Substitutions in a nanobody designed against carboxymuconolactone decarboxylase

The target was a bacterial carboxymuconolactone decarboxylase, with the sequence: MSSGADFSDRVSSRVEIGYPDFATLPAQVREKFENLPTKVNFFRMMGYSPGTFVEIIDLTNAIFKNLTLKDYHKELLVLSVAAYADATYEWEQHVSVAQAAGVREEQFVAIAEARLDDRDAFVEDERILLRFAHAILDKGKAPGVLFKRALDHFSVQELADAMIVIGYYRMLSGFIQTFDLPIDPQQDGTWTKGL

The starting nanobody was: QVQLQESGGGLVQPGGSLRLSCAASGRLRVIYALGWFRQAPGKGREFVASIIDSDGSTDYTDSVKGRFTISRDNAKNTMYLQMNNLKPEDTATYYCARILAPAPGGGGPLHLHWGQGTQVTVSS

The site comprised helical surfaces and adjoining loops from target Ala82 to Ala114, the N-terminal loop and Ile183. It mixed nonpolar side chains, including Phe7, Trp91 and Phe108, with acidic ones, including Asp6, Asp86 and Glu92. All structures and binding outcomes reported here came from computation, not experiment. Each variant was built on, and compared with, the best design so far, called the incumbent. Substitutions were all in the nanobody, and numbering runs sequentially along each chain rather than by an antibody scheme.

Variant 1. Ile52 to Arg in CDR2 and Leu110 to Ile in CDR3 gave stronger predicted binding, and both were kept. Ile52 had made no persistent contact, whereas Arg52 formed a salt bridge with target Glu92. Ile110 lay against target Glu105 and Phe108, as leucine had. The new charge pair was the likelier source of the gain, although neither substitution was tested alone.

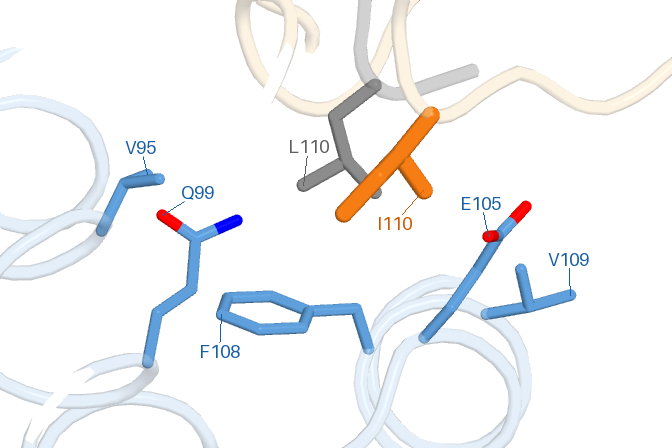
Leu110 to Ile beside target Glu105, Phe108 and Val109, with the old side chain in gray, the new one in orange and target residues in blue. Only one of the repeated predictions is pictured each time, with dashes for its possible hydrogen bonds; the description keeps to bonds found in a majority of the models.

Variant 2. With Val30 to Ile and Ile31 to Val in CDR1 and Asp53 to Arg in CDR2, predicted binding was stronger, making this the incumbent. In a shifted pose, Ile30 still rested on target Ala83, Asp86 and Trp91 but lacked valine's backbone hydrogen bond to Asp86. Position 31 remained peripheral. Position 53 exchanged a salt bridge with target Arg10 for bridges with Asp6 and Asp9 and contact with Thr88, suggesting that a positive charge suited this largely acidic region.

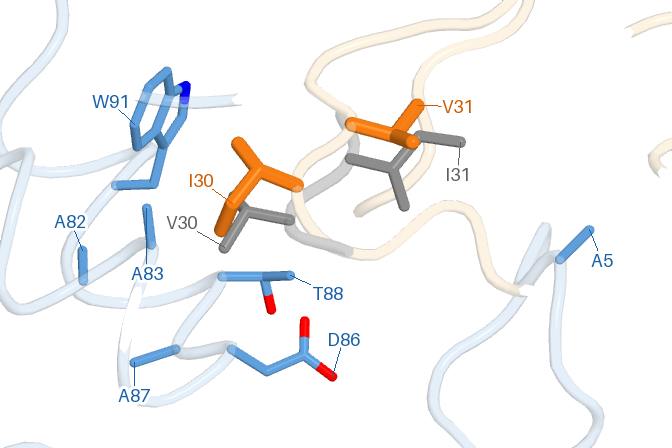
Val30 to Ile and Ile31 to Val, with target Ala83, Asp86, Thr88 and Trp91.

Variant 3. Ile30 to Arg and Arg52 to Gln made predicted binding far weaker, and the incumbent stood. No reliable pose emerged, leaving only the former contacts to interpret. Arginine may have been too long and polar for the patch at target Ala83 and Trp91, despite nearby Asp86, and neutral glutamine could not supply the salt bridge to Glu92.

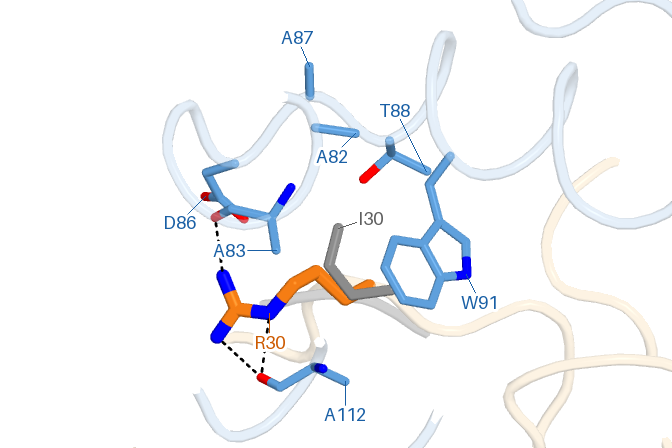
Ile30 to Arg among target Ala83, Asp86, Trp91 and Ala112.

Variant 4. Ser50 to Leu in CDR2 and Gly108 to Leu in CDR3 left predicted binding about the same and were not adopted. Neither position engaged the target consistently, before or after. As the pose moved, binder Pro102 met target Gln99, while the salt bridges from binder Arg52 to Glu92 and Arg53 to Asp9 disappeared, as did contact between binder Asn74 and target Phe7. The contacts did not explain why these losses cost so little.

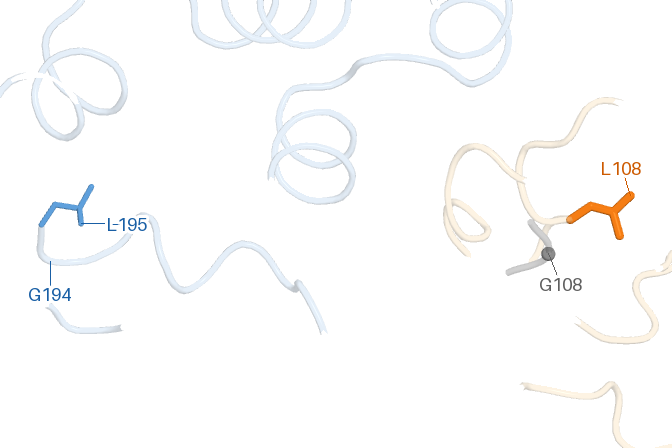
Gly108 to Leu, shown with target Gly194 and Leu195.

Variant 5. After Tyr32 to Trp in CDR1 and Ala101 to Glu in CDR3, predicted binding was much weaker, and both were discarded. The nanobody could not be placed with confidence. Tyr32 had leaned on target Glu92, and Ala101 on Val95. The larger indole may have crowded the interface, or glutamate may have brought an unfavorable charge to a nonpolar contact flanked by acids.

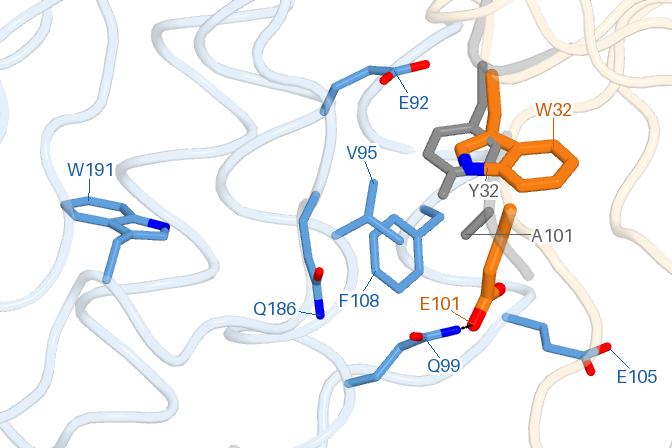
Ala101 to Glu and Tyr32 to Trp, with target Glu92, Val95 and Glu105.

Variant 6. Arg52 to Ser, Ser54 to His and Pro109 to His produced weaker predicted binding and were not kept. The pose changed, and Ser52 offered nothing in place of the salt bridge to target Glu92. His54 retained contact with target Ile183 but lost serine's hydrogen bond to Glu92, while binder position 109 stayed unengaged. Loss of CDR2's polar hold on Glu92 was a plausible cause.

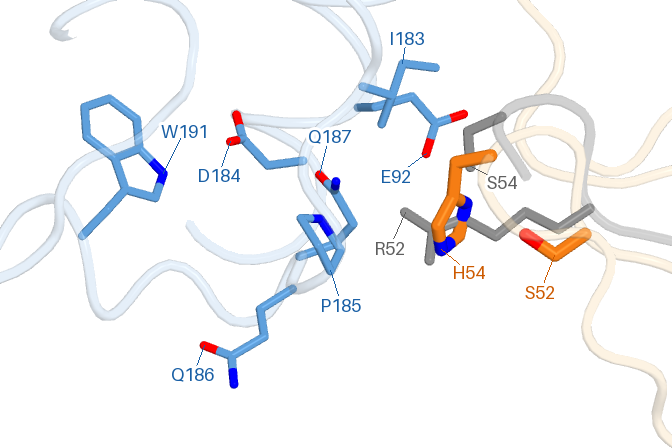
Ser54 to His and Arg52 to Ser near target Glu92 and Ile183.

Variant 7. Combining Ile30 to Asn, Arg52 to Leu and Ala101 to Tyr weakened predicted binding sharply, so the incumbent remained. No dependable pose was obtained. Each change carried a possible cost: a polar amide against target Ala83 and Trp91, no charge to pair with Glu92, and a bulky ring where a methyl group had met Val95.

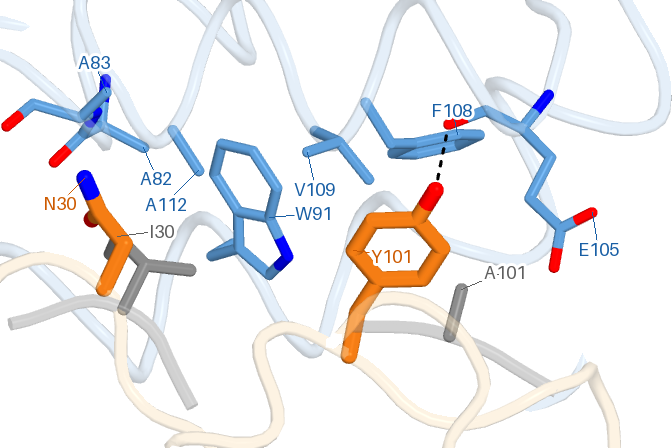
Ile30 to Asn and Ala101 to Tyr, with target Ala83, Trp91 and Phe108.

Variant 8. Leu34 to Glu, Arg52 to His and Asp59 to Gly led to far weaker predicted binding and were rejected. The binding geometry was uncertain. Glutamate was presumably a poor replacement for leucine against target Phe7, and histidine, shorter than arginine and mostly neutral, a poor partner for Glu92. Binder Asp59 had no lasting target contact to lose.

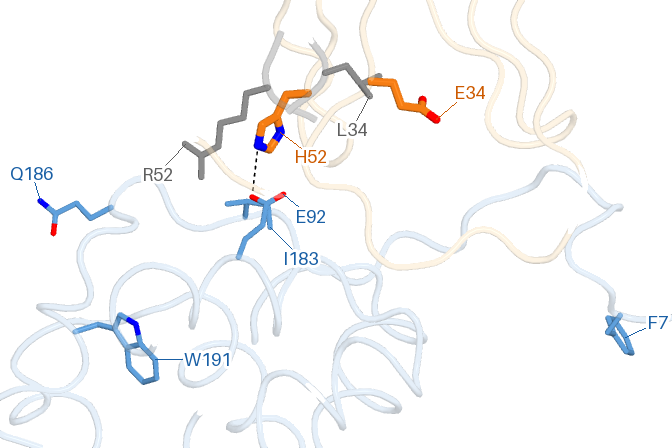
Arg52 to His and Leu34 to Glu, with target Phe7, Glu92 and Ile183.

Variant 9. For Tyr32 to Lys, Ile99 to Met and His111 to Lys, predicted binding was much weaker, and the incumbent was retained. No trustworthy pose was found. Tyr32 had contacted target Glu92, whereas His111 only grazed Val109 and Ile99 had no regular partner. Lysine might have been expected to suit Glu92, so added positive charge was apparently not sufficient, but the cause remained unclear.

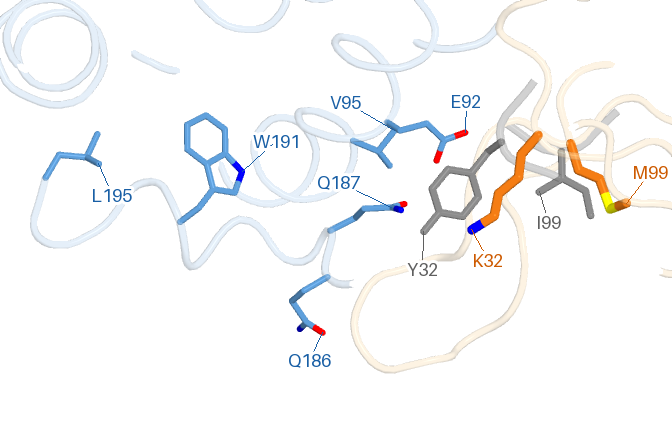
Tyr32 to Lys and Ile99 to Met, with target Glu92, Val95 and Trp191.

Variant 10. Ser54 to Asn, Leu100 to Trp and Gly106 to Tyr greatly weakened predicted binding and were dropped. The pose was unresolved. In CDR3, Leu100 had nestled against target Trp91, Val109 and Ala112, with a backbone hydrogen bond to Trp91, and tryptophan may not have fitted there. Asn54 could also have disturbed contacts with target Glu92 and Ile183; Gly106 had made no stable contact.

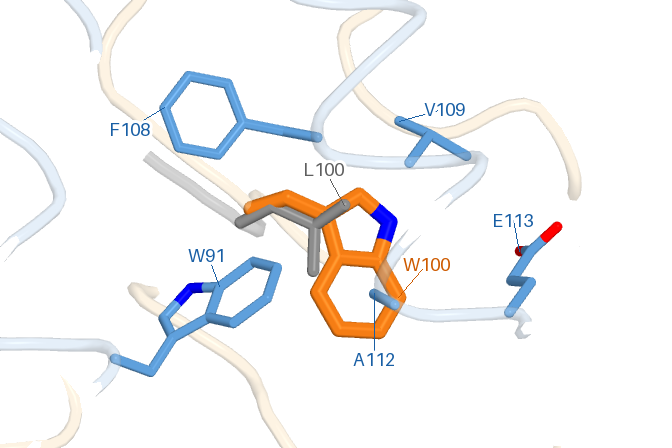
Leu100 to Trp among target Trp91, Val109 and Ala112.

Variant 11. Tyr32 to Ile and Leu34 to Met, both in CDR1, yielded stronger predicted binding and a new incumbent. Ile32 kept the contact with target Glu92 and also reached Trp91, while Met34 preserved packing against Phe7. The pose shifted, separating binder Arg53 from Thr88 and Asn74 from Phe7, and breaking the hydrogen bond from binder Ser54 to Glu92. A compact aliphatic group against Trp91 may have outweighed these losses, though methionine could have contributed.

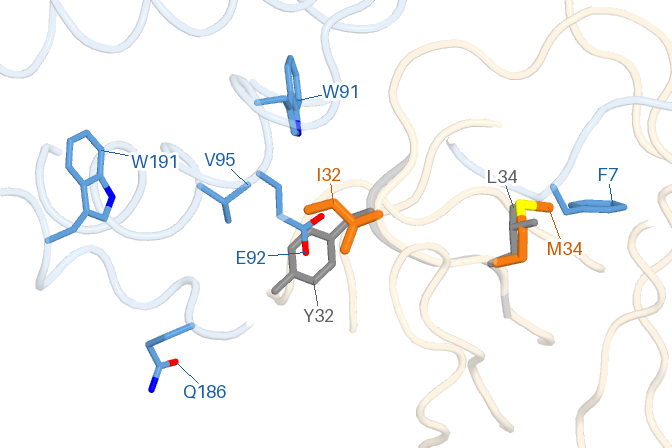
Tyr32 to Ile and Leu34 to Met, with target Phe7, Trp91 and Glu92.

Variant 12. With Leu28 to Asp, Ile30 to Leu and Leu100 to Asn, predicted binding became far weaker, and none was kept. No convincing pose remained. Leu28 had covered target Ala5 and Phe7, and Leu100 had covered Val109 and Ala112, so polar replacements probably sacrificed hydrophobic packing. The effect of altered branching at position 30, beside target Ala83 and Trp91, could not be separated.

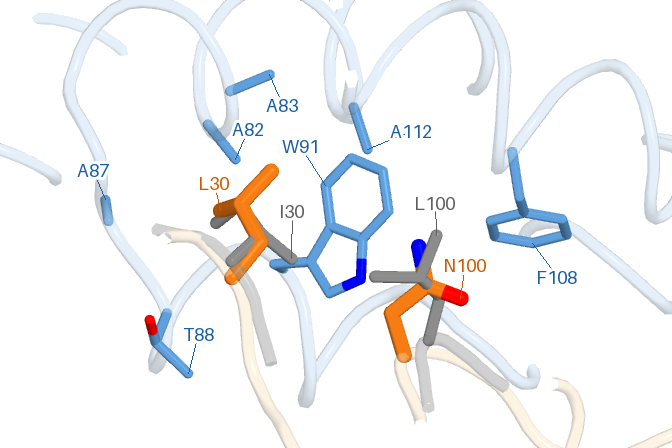
Ile30 to Leu and Leu100 to Asn, with target Ala83, Trp91 and Ala112.

Variant 13. Arg52 to Asn, Leu100 to Tyr and Ile110 to Tyr resulted in much weaker predicted binding, leaving the incumbent in place. Asn52 lost the salt bridge to target Glu92, Tyr110 only brushed Glu105, and binder Pro102 lost a backbone hydrogen bond to Gln99. Yet Tyr100 kept leucine's contacts and added a hydrogen bond to target Glu113, and others formed to Tyr84, Asp86 and Thr88. The lost charge pair may have mattered, but the contacts did not account for so large a decline.

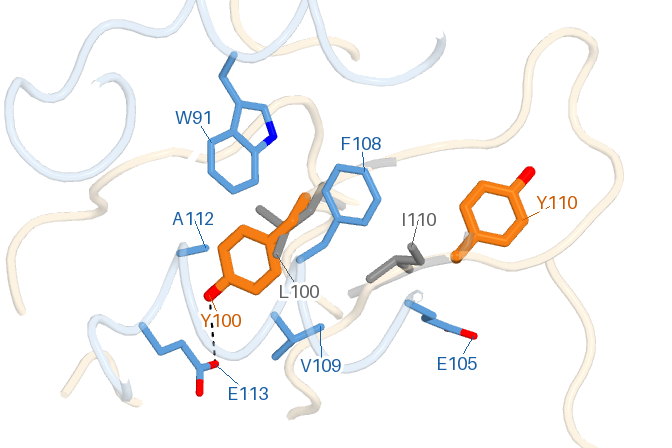
Leu100 to Tyr and Ile110 to Tyr, with target Trp91, Glu105 and Glu113.

Variant 14. Ser54 to Asp, Gly108 to Asp and His111 to Ile strengthened predicted binding, and all were carried forward. Little changed locally: Asp54 still met target Ile183, Asp108 had no steady partner, and Ile111 skimmed Glu105 and Val109. However, a shift in pose brought binder Ile30 onto target Thr88 and Ala112, and Ile32 onto Thr88. This broader packing may have more than offset the loss of binder Arg27's salt bridge to Asp86 and of hydrogen bonds to target Ala83 and Gln99.

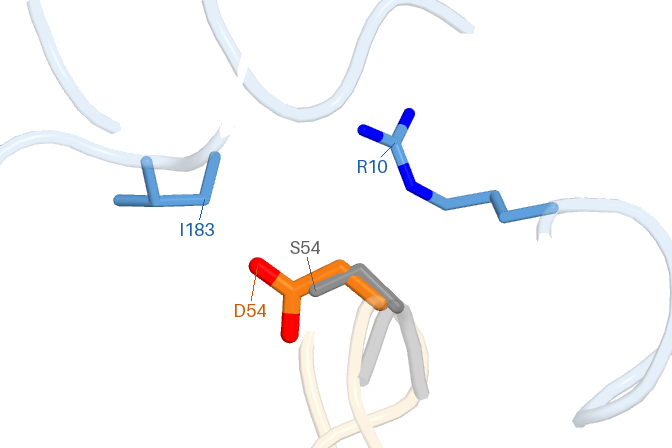
Ser54 to Asp near target Arg10 and Ile183, with the previous binder superimposed on the new pose.

Variant 15. Arg29 to Met, Met34 to Phe and Arg53 to Asp made predicted binding far weaker and were set aside. Met29 only lightly touched target Asp86 and Ala112, whereas arginine had packed against the latter. Phe34 lost target Phe7, and Asp53 lost the salt bridge that Arg53 had by then formed with Asp86. The pose also moved, undoing the packing just gained by binder Ile30 and Ile32. Charge repulsion at position 53 and a rigid ring at 34 were both possible causes.

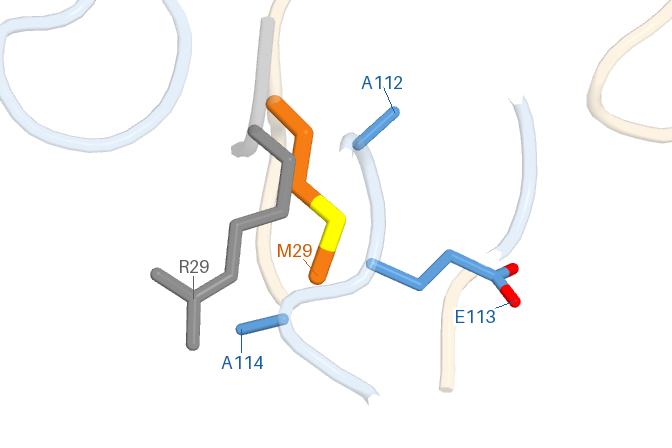
Arg29 to Met beside target Ala112, Glu113 and Ala114.

Variant 16. Following Pro102 to Arg and Ile110 to Tyr, predicted binding was essentially unchanged, and the incumbent stayed. Pro102 had scarcely reached target Glu92, whereas Arg102 made a backbone hydrogen bond to Gln99. Tyr110 kept target Glu105 and Phe108 and added packing and a hydrogen bond with Gln99, which binder Pro104 also contacted. These gains may have been cancelled by binder Ile32 losing target Thr88 and Trp91.

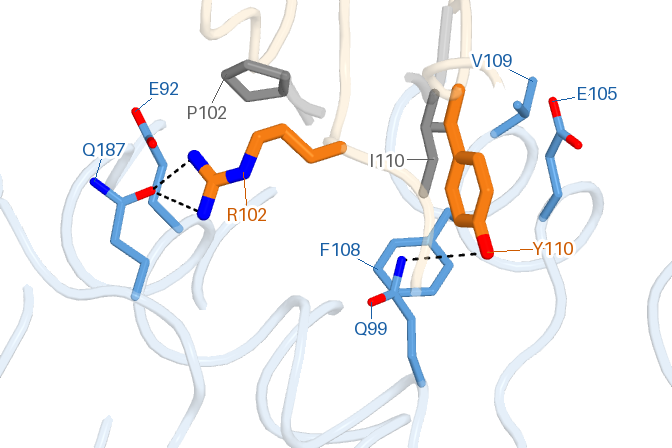
Ile110 to Tyr and Pro102 to Arg, with target Gln99, Glu105 and Phe108.

The best design was variant 14, which also carried the substitutions of variants 1, 2 and 11. Its interface was modelled with confidence, and its predicted binding was far stronger than that of the starting nanobody. Its sequence was: QVQLQESGGGLVQPGGSLRLSCAASGRLRIVIAMGWFRQAPGKGREFVASIRRDDGSTDYTDSVKGRFTISRDNAKNTMYLQMNNLKPEDTATYYCARILAPAPGGGDPIILHWGQGTQVTVSS

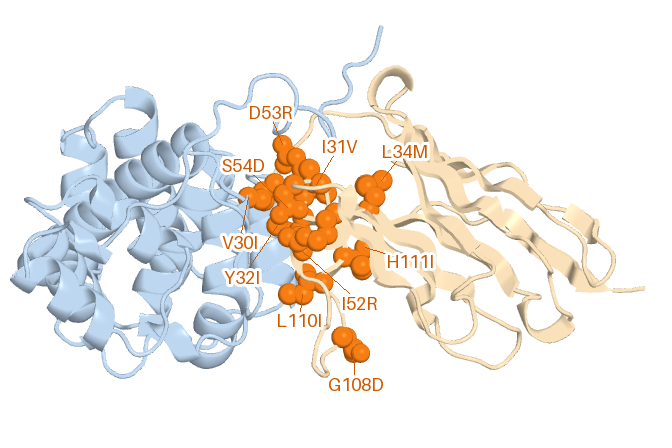
The final complex, with the target in pale blue, the binder in pale orange and side chains that differ from the start as orange spheres.

Overall, the predictions favored a core of medium-sized aliphatic side chains, with binder Ile30, Ile32 and Leu100 gathered around target Trp91. Further out, they favored a flexible nonpolar residue at position 34 against target Phe7 and a small one at 101 against Val95. Binder Ile110 and Leu112 covered the helix from target Glu105 to Glu113, and position 110 tolerated tyrosine in one combination. Framework Arg72 and Asn74 also contacted Phe7 but were never varied.

Around this core, the predictions favored arginines facing target acids, with Arg52 at Glu92 and Arg53 at Asp86; the unvaried Arg98 paired similarly with Asp6. Every variant that replaced Arg52 had weaker predicted binding, although variant 4 lost its salt bridge without evident cost. Because substitutions always came in groups, these preferences remain inferences. On that basis, the predictions favored keeping Arg52 and avoiding polar or charged side chains at positions 28, 30, 34 and 100, bulky rings at 34, 100 and 101, and acids at 53 and 101.